# Side-chain replacements in a nanobody against Chitinophagaceae dihydrofolate reductase

The target is dihydrofolate reductase from Chitinophagaceae: MNQDAAHLFPFRISAIVAATRGNVIGKDNVMPWHLPADLKYFKQTTWGKPLIMGRKTFESMGGKALPGRPHIVITRQMQWSAPDVEVVHNLSDAFRAAAKYQTSEVFVTGGADIFQQAWAYLQRIYLTRIHADIEGNRYFPHIDPHEWQLIREQYHEADEKNPYAMSFQVWERKR

The starting binder is a nanobody (VHH): EVQLVESGGGLVQAGGSLRLSCVASGINISNSLLAWYRQPPGNERDWVATILDDLEFYADSVKGRFTVSRDNAKNTLYLQMNSLEPEDTATYYCWDFNGKIWGQGTLVTVSS

Modelled complex:
């Protein structure tokens, strides 16, 4: 019998993240890089599909909802709000909020605490591997190749606007 | 050792109702991600409903007709099935995500 975790919800739960060789995803609530090609990939990949993130990640991305996809923000602050954002206070309520969009896929976009909480539910990871060693203090968990299979990879060379080369990888949880 | 035992299946007329039970042993269902699946005769297994904490999720084909719930004191997962249709005919299984354990199933037959 096929017991894929993606078959437990009306949608696939995926992570999307950019991480260095050392799995760094941030430093002091900011991303210590600027990679327009990664931002374009992020926008295209998540188009029309709900995003779930922590409040600090939302603010680190500019504090403004991106057009074309719902934003569901998790915070313990009961009075926090932002324009065009649905506010929830735990991961379970984030999944409930996402279900109303009749989507096939929902993206968890960070931060580190939210990735950890969601880890058991993830079926796919859209990982931008940044080919650089950059210091940070926020990390993405190790992707164990015994649990996860790389199913797609596209290399992007560094260029005038993107100071680091990167690989757009898609990992899928093994059955 | 974790075990899941489904019961409550049977023959029912279209438009009728049944309540399925899944009794768990070896786990505490209050801390578990649990789901119902069904396998129509000669077909693949389909997801039906999931319960996570106090949240409920349903496949489109059963939304509004089926209700998943649990009784922590009895360590039992339920599926209330209303307005049954012949297309609901299947063997119904409960599933524990963390333990990767299926029950043995209970057959539901909906006659026209």

All structures and binding outcomes here are computed predictions, and none comes from an experiment. Numbering is sequential along each chain and follows no antibody scheme.

The site combines the target's N-terminal loop, M1 to P10, with a mostly helical stretch from N90 to A99 and the helical pair A120 and Y121. Target L8, F9, P10, F95 and Y121 offer nonpolar surface, while S92, D93 and R96 are polar.

In the starting model, binder framework residues Y37, R45, W47, Y93 and W102 meet the N-terminal loop. CDR2 reaches from that loop to the helix around target F95, and binder L33 and F97 lie by target L8. Each design below is made from the current lead, the best design up to that point.

## L33V and L52M

Replacing L33 in CDR1 with valine and L52 in CDR2 with methionine is predicted to boost binding greatly. L33 rests against target L8 and Y121, which the shorter valine only grazes. M52 keeps the leucine's contacts with target F9, F95 and Y121 and also reaches S92.

A flexible, unbranched methionine may fit better among those aromatic rings, or valine may relieve crowding, but their contributions cannot be separated. Both replacements go into the current lead.

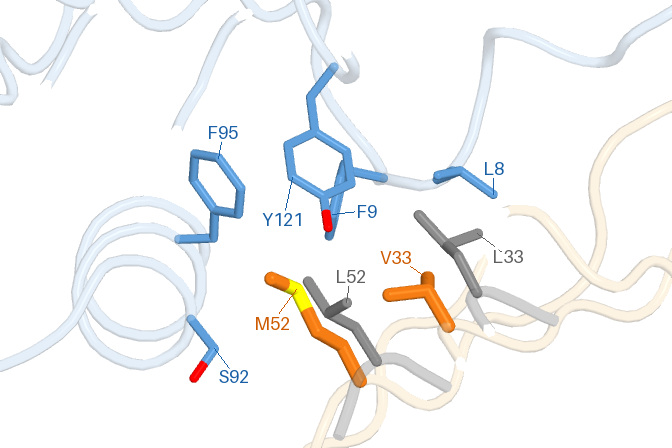
L52M and L33V beside target L8, F9, S92, F95 and Y121, with old side chains gray, new ones orange and target residues blue. These views use one predicted model apiece and draw its polar contacts as dashes; the discussion ignores those that don't recur across predictions.

## V33A

With V33A, the design comes out far behind in the prediction. Valine makes only light contact with target L8 and Y121, yet with alanine the binder has no reliable placement on the target. So little contact hardly explains the loss; valine may also brace neighboring binder side chains. V33 stays.

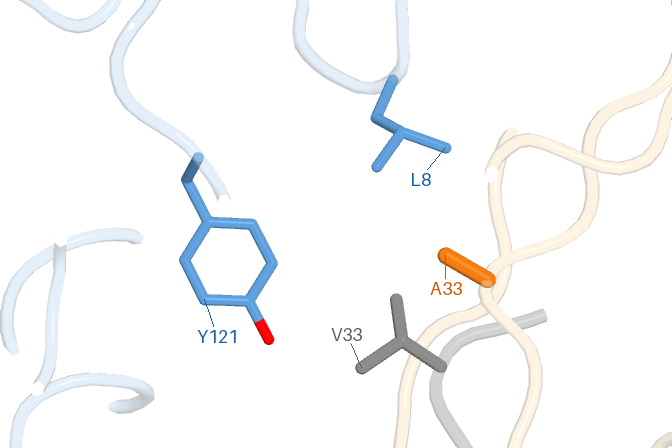
V33A shown with target L8 and Y121.

## F97Y

The CDR3 replacement F97Y gives a much poorer predicted binder. F97 lies against target L8, A120 and Y121, whereas the tyrosine design yields no trustworthy complex. The only addition is a hydroxyl, which may be too bulky here or costly to bury without a hydrogen-bond partner. The current lead keeps F97.

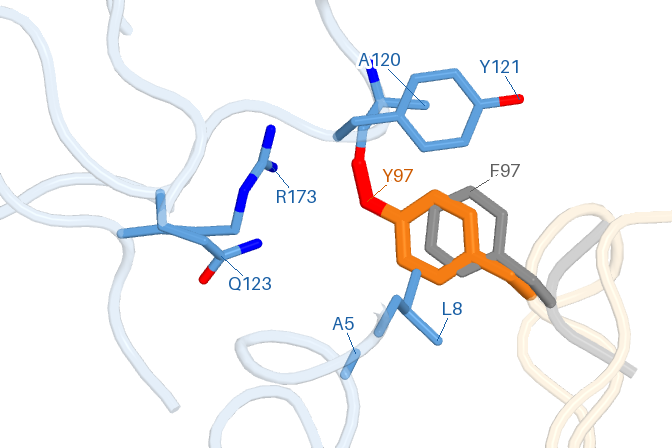
F97Y among target A5, L8, A120, Y121, Q123 and R173.

## T50I and F97E

Together, T50I in CDR2 and F97E are predicted to diminish binding sharply. In the current lead, T50 touches target L8 and hydrogen-bonds to its backbone, while F97 covers L8, A120 and Y121. The new design has no dependable bound arrangement.

Isoleucine lacks the hydroxyl for that bond, and glutamate brings a charge to a largely nonpolar patch. Either could be responsible, and neither is kept.

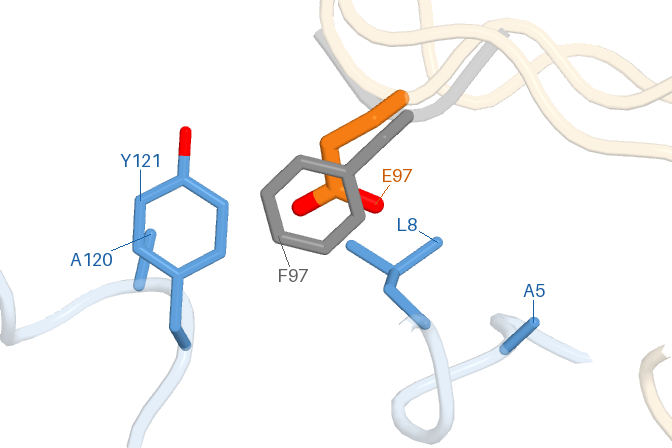
F97E laid onto the earlier design's pose, with target A5, L8, A120 and Y121.

## V33G

Glycine in place of V33 puts the design far behind in the prediction. The side chain that brushes target L8 and Y121 is gone, and the binder's position becomes uncertain. Together with the alanine result, this suggests that position 33 needs some nonpolar bulk, and glycine may also loosen the backbone. The current lead is unchanged.

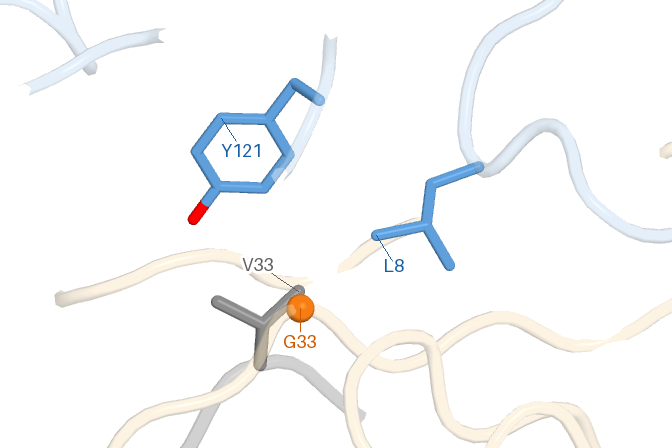
V33G next to target L8 and Y121.

## D53K and L55Q

The CDR2 pair D53K and L55Q makes a better predicted binder. D53 hydrogen-bonds to target S92, whereas K53 simply leans on it. L55 contacts target S92, D93 and R96; Q55 stays against S92 and R96 and forms a hydrogen bond with D93. Elsewhere, binder W95 loses contact with target D4.

An amide plausibly suits this polar part of the helix, and swapping a negative charge for a positive one near target D93 may help too. The gain belongs to the pair, and both are carried forward.

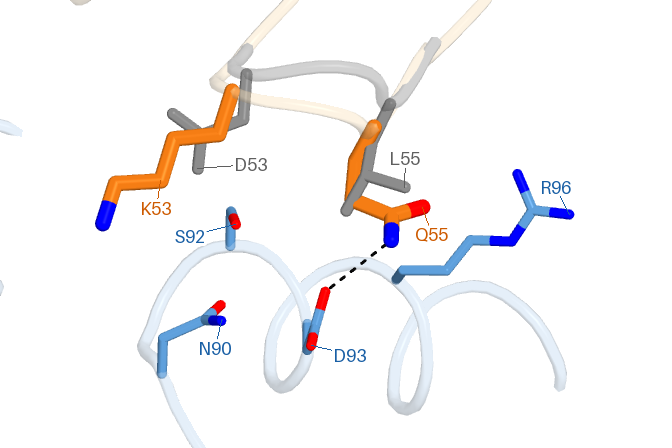
L55Q and D53K facing target N90, S92, D93 and R96.

## Q55L and F97L

Combining Q55L with F97L is predicted to diminish binding greatly. Leucine at 55 still meets target S92 and R96 but gives up the hydrogen bond to D93. L97 touches the same target residues as phenylalanine, L8, A120 and Y121, and binder W95 gains contact with L8.

The missing bond may matter, and leucine may fill the space less fully than a flat ring does. This design cannot apportion the loss, so Q55 and F97 both remain.

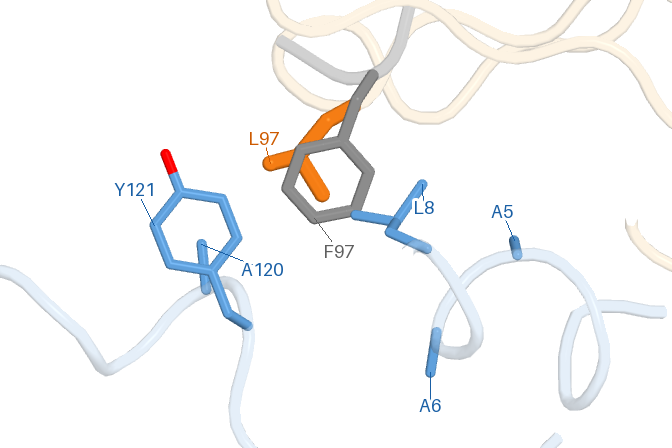
F97L with target A5, A6, L8, A120 and Y121.

## F57Y and Y58L

A design carrying F57Y and Y58L in CDR2 comes out far behind in the prediction. F57 sits against target F9, P10, F95 and R96, bridging loop and helix, while Y58 only skims P10. No convincing complex emerges after the replacements.

Its broader contact makes position 57 the likelier cause, perhaps through a poorly accommodated hydroxyl, although Y58L may contribute. Both are dropped.

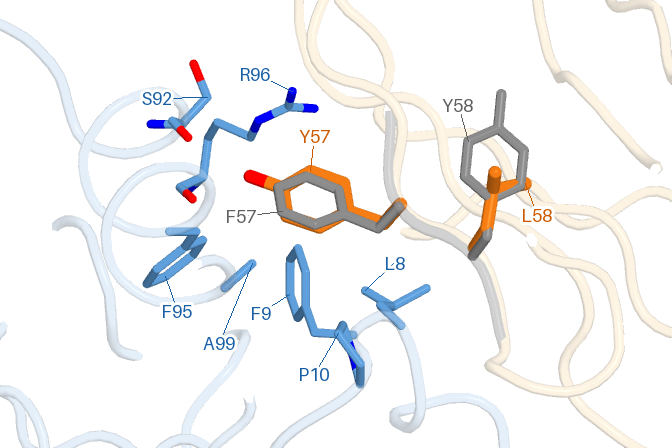
F57Y and Y58L laid onto the earlier design's pose, with target L8, F9, P10, F95 and R96 among the residues drawn.

## Q55V

On its own, Q55V is predicted to boost binding. Valine keeps the contacts with target S92 and R96 and loses the hydrogen bond to D93. Farther away, binder V33 settles against target L8, and binder W95 and K100 both pick up target D4.

The bond to D93 is evidently dispensable. A compact, branched side chain may let the whole nanobody seat more closely, which would fit the distant gains. V55 joins the current lead.

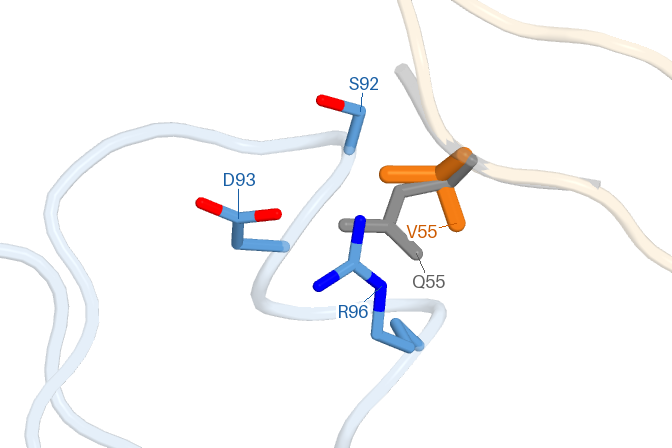
Q55V beside target S92, D93 and R96.

## F97L

Made alone, F97L gives a poorer predicted binder. Leucine holds on to target L8 and Y121 but no longer reaches A120. Binder V33 also eases off target L8, K100 leaves target D4, and W95 loses its hydrogen bond to the backbone of target A5.

The ring seems both to fill its own patch and to support the fit around it. Leucine preserves a bound arrangement, unlike tyrosine, but F97 is retained.

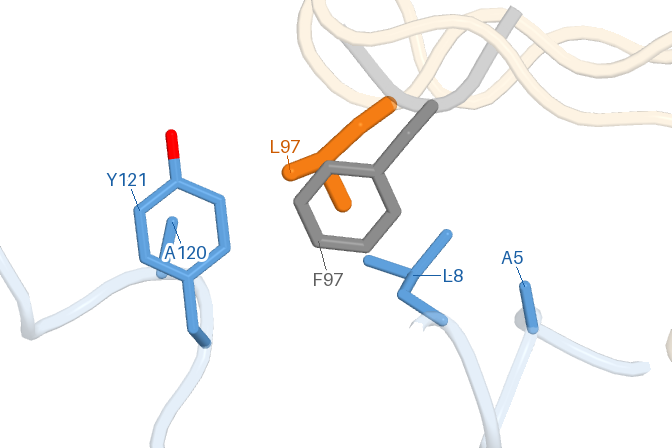
F97L near target A5, L8, A120 and Y121.

## F57W

Enlarging F57 to tryptophan leaves the design far behind in the prediction. Phenylalanine contacts target F9, P10, F95, R96 and A99, of which tryptophan keeps only F9, P10 and F95. Binder M52 also loses target L91, and the bond from W95 to the target A5 backbone disappears.

The larger ring thus reaches less of the helix, probably because it cannot fit without shifting the binder. F57 stays.

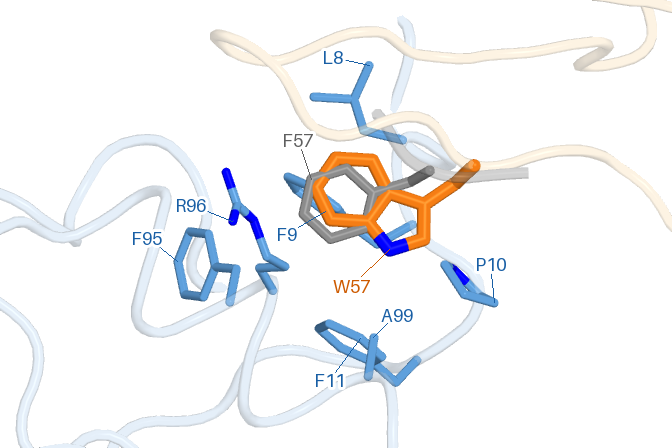
F57W among target L8, F9, P10, F11, F95, R96 and A99.

## M52V and K53Y

Introducing M52V with K53Y produces a much poorer predicted binder. M52 spans target F9, L91, S92, F95 and Y121, but valine reaches only F9. K53 lightly touches target N90 and S92, and Y53 just grazes S92. Binder K100 loses target D4, and W102 loses its hydrogen bond to the backbone of target Q3.

The shortened reach at 52 is the most plausible cause, although it is not tested separately. Neither replacement is adopted.

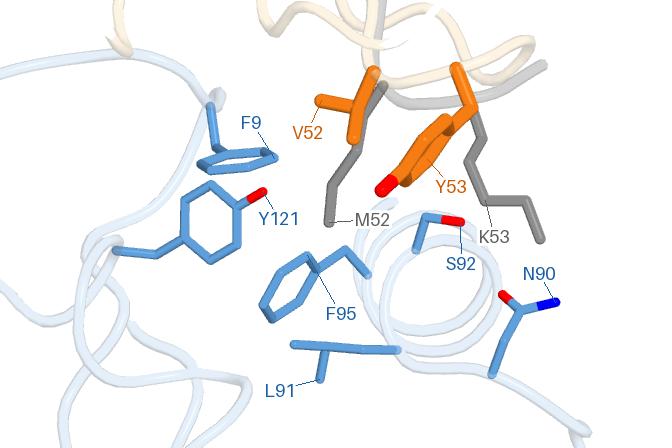
M52V and K53Y with target F9, N90, L91, S92, F95 and Y121.

## F57I and K100L

Pairing F57I with K100L in CDR3 is predicted to diminish binding severely. In the current lead, F57 lies between the target's loop and helix, and K100 rests on target D4. The altered binder cannot be placed with confidence.

Isoleucine may be a poor substitute for a ring beside target F9 and F95, and leucine removes a positive charge next to an aspartate. With either explanation possible, the current lead stands.

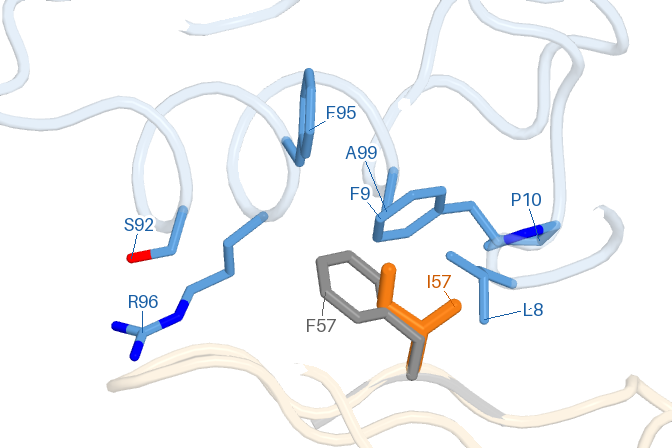
F57I laid onto the earlier design's pose, with target L8, F9, P10, S92, F95, R96 and A99.

## K53R and F97L

The design with K53R and F97L comes out behind in the prediction. Arginine sits more firmly on target S92 than lysine does. L97 again keeps target L8 and Y121 while losing A120, and again binder V33 loosens from target L8 and W95 loses its bond to target A5.

The resemblance to F97L alone suggests that leucine drives the loss and arginine does not make up for it. K53 and F97 are kept.

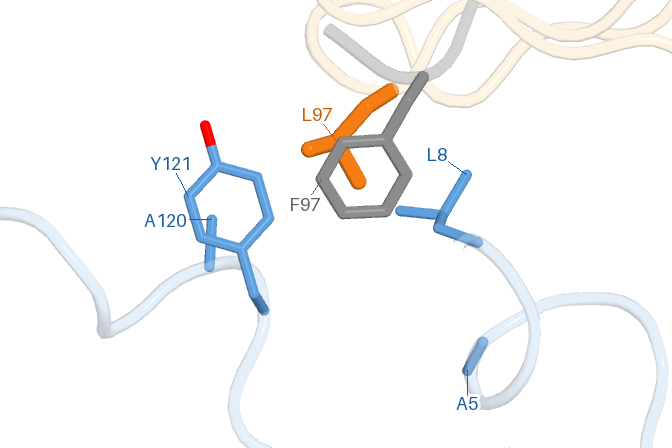
F97L alongside target A5, L8, A120 and Y121.

## T50I

By itself, T50I makes a far poorer predicted binder. Threonine lies against target L8 and hydrogen-bonds to its backbone; with isoleucine, no credible complex is found. Both side chains are beta-branched, so the likely problem is the lost hydroxyl, the extra bulk against the loop, or both. T50I is therefore damaging even without F97E, and T50 stays.

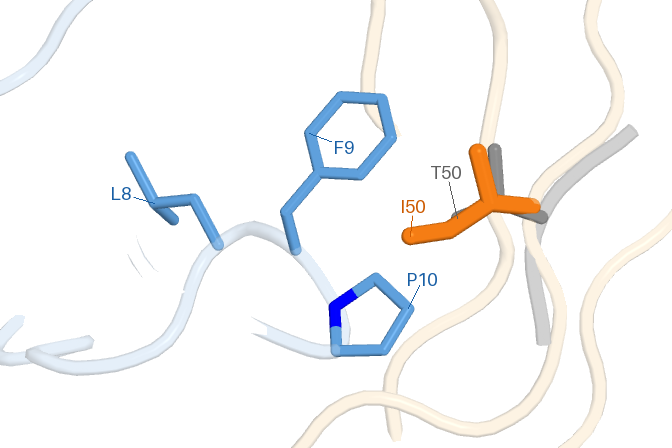
T50I beside target L8, F9 and P10.

## D54L and Y58L

Placing leucine at both D54 and Y58 in CDR2 is predicted to diminish binding. Position 54 only brushes target R96 before and after, and the faint contact of Y58 with target P10 gives way to no consistent contact.

These small changes do not explain the result well, and an effect on the shape of CDR2 is possible. Neither replacement is kept. Because a complex survives here with Y58L, F57Y looks more suspect in the earlier pairing.

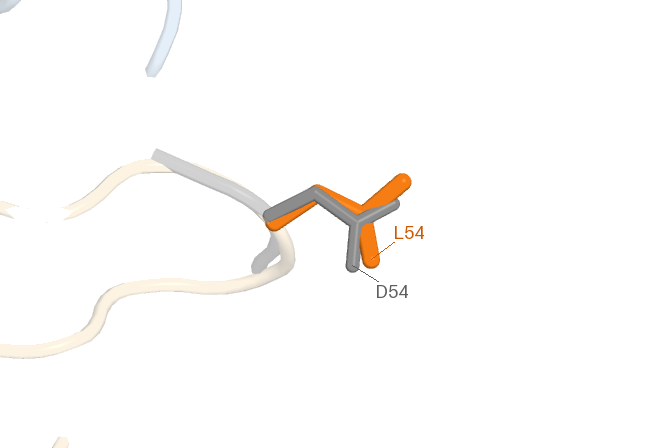
D54L, with no target residue close enough to be drawn.

## The final design

The best design overall carries L33V, L52M, D53K and L55V relative to the start: EVQLVESGGGLVQAGGSLRLSCVASGINISNSVLAWYRQPPGNERDWVATIMKDVEFYADSVKGRFTVSRDNAKNTLYLQMNSLEPEDTATYYCWDFNGKIWGQGTLVTVSS

It is a far better predicted binder than the starting nanobody, and its interface is modelled with confidence.

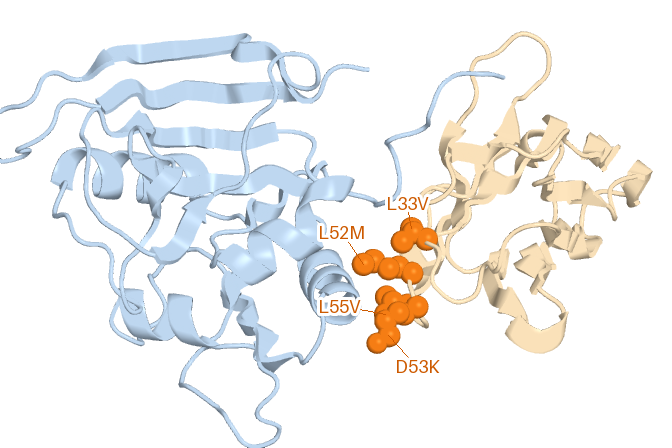
The whole final complex, with the target pale blue, the binder pale orange and side chains that differ from the start as orange spheres.

## What this target wants from a binder

The predictions favor closely fitted nonpolar side chains at the center of the interface. Binder M52 supplies a long, flexible reach to target F9, L91, F95 and Y121. Phenylalanine is preferred at 57, between loop and helix, and at 97, over target L8, A120 and Y121. Valine gives position 33 enough bulk.

Along the target's N-terminal loop, the modelled interface uses hydrogen bonds to the backbone: binder T50 and W47 to L8, Y37 to H7, W95 to A5 and W102 to Q3. Of these, only T50 is varied, and the small hydroxyl-bearing residue is favored. Near target S92 and R96, compact V55 is preferred to hydrogen-bonding glutamine, while K53 is supported only as part of a pair.

The predictions argue against alanine or glycine at 33, isoleucine at 50, tryptophan at 57, and tyrosine or leucine at 97. Paired replacements also warn, less directly, against shortening M52, putting tyrosine or isoleucine at 57, and placing a negative charge at 97.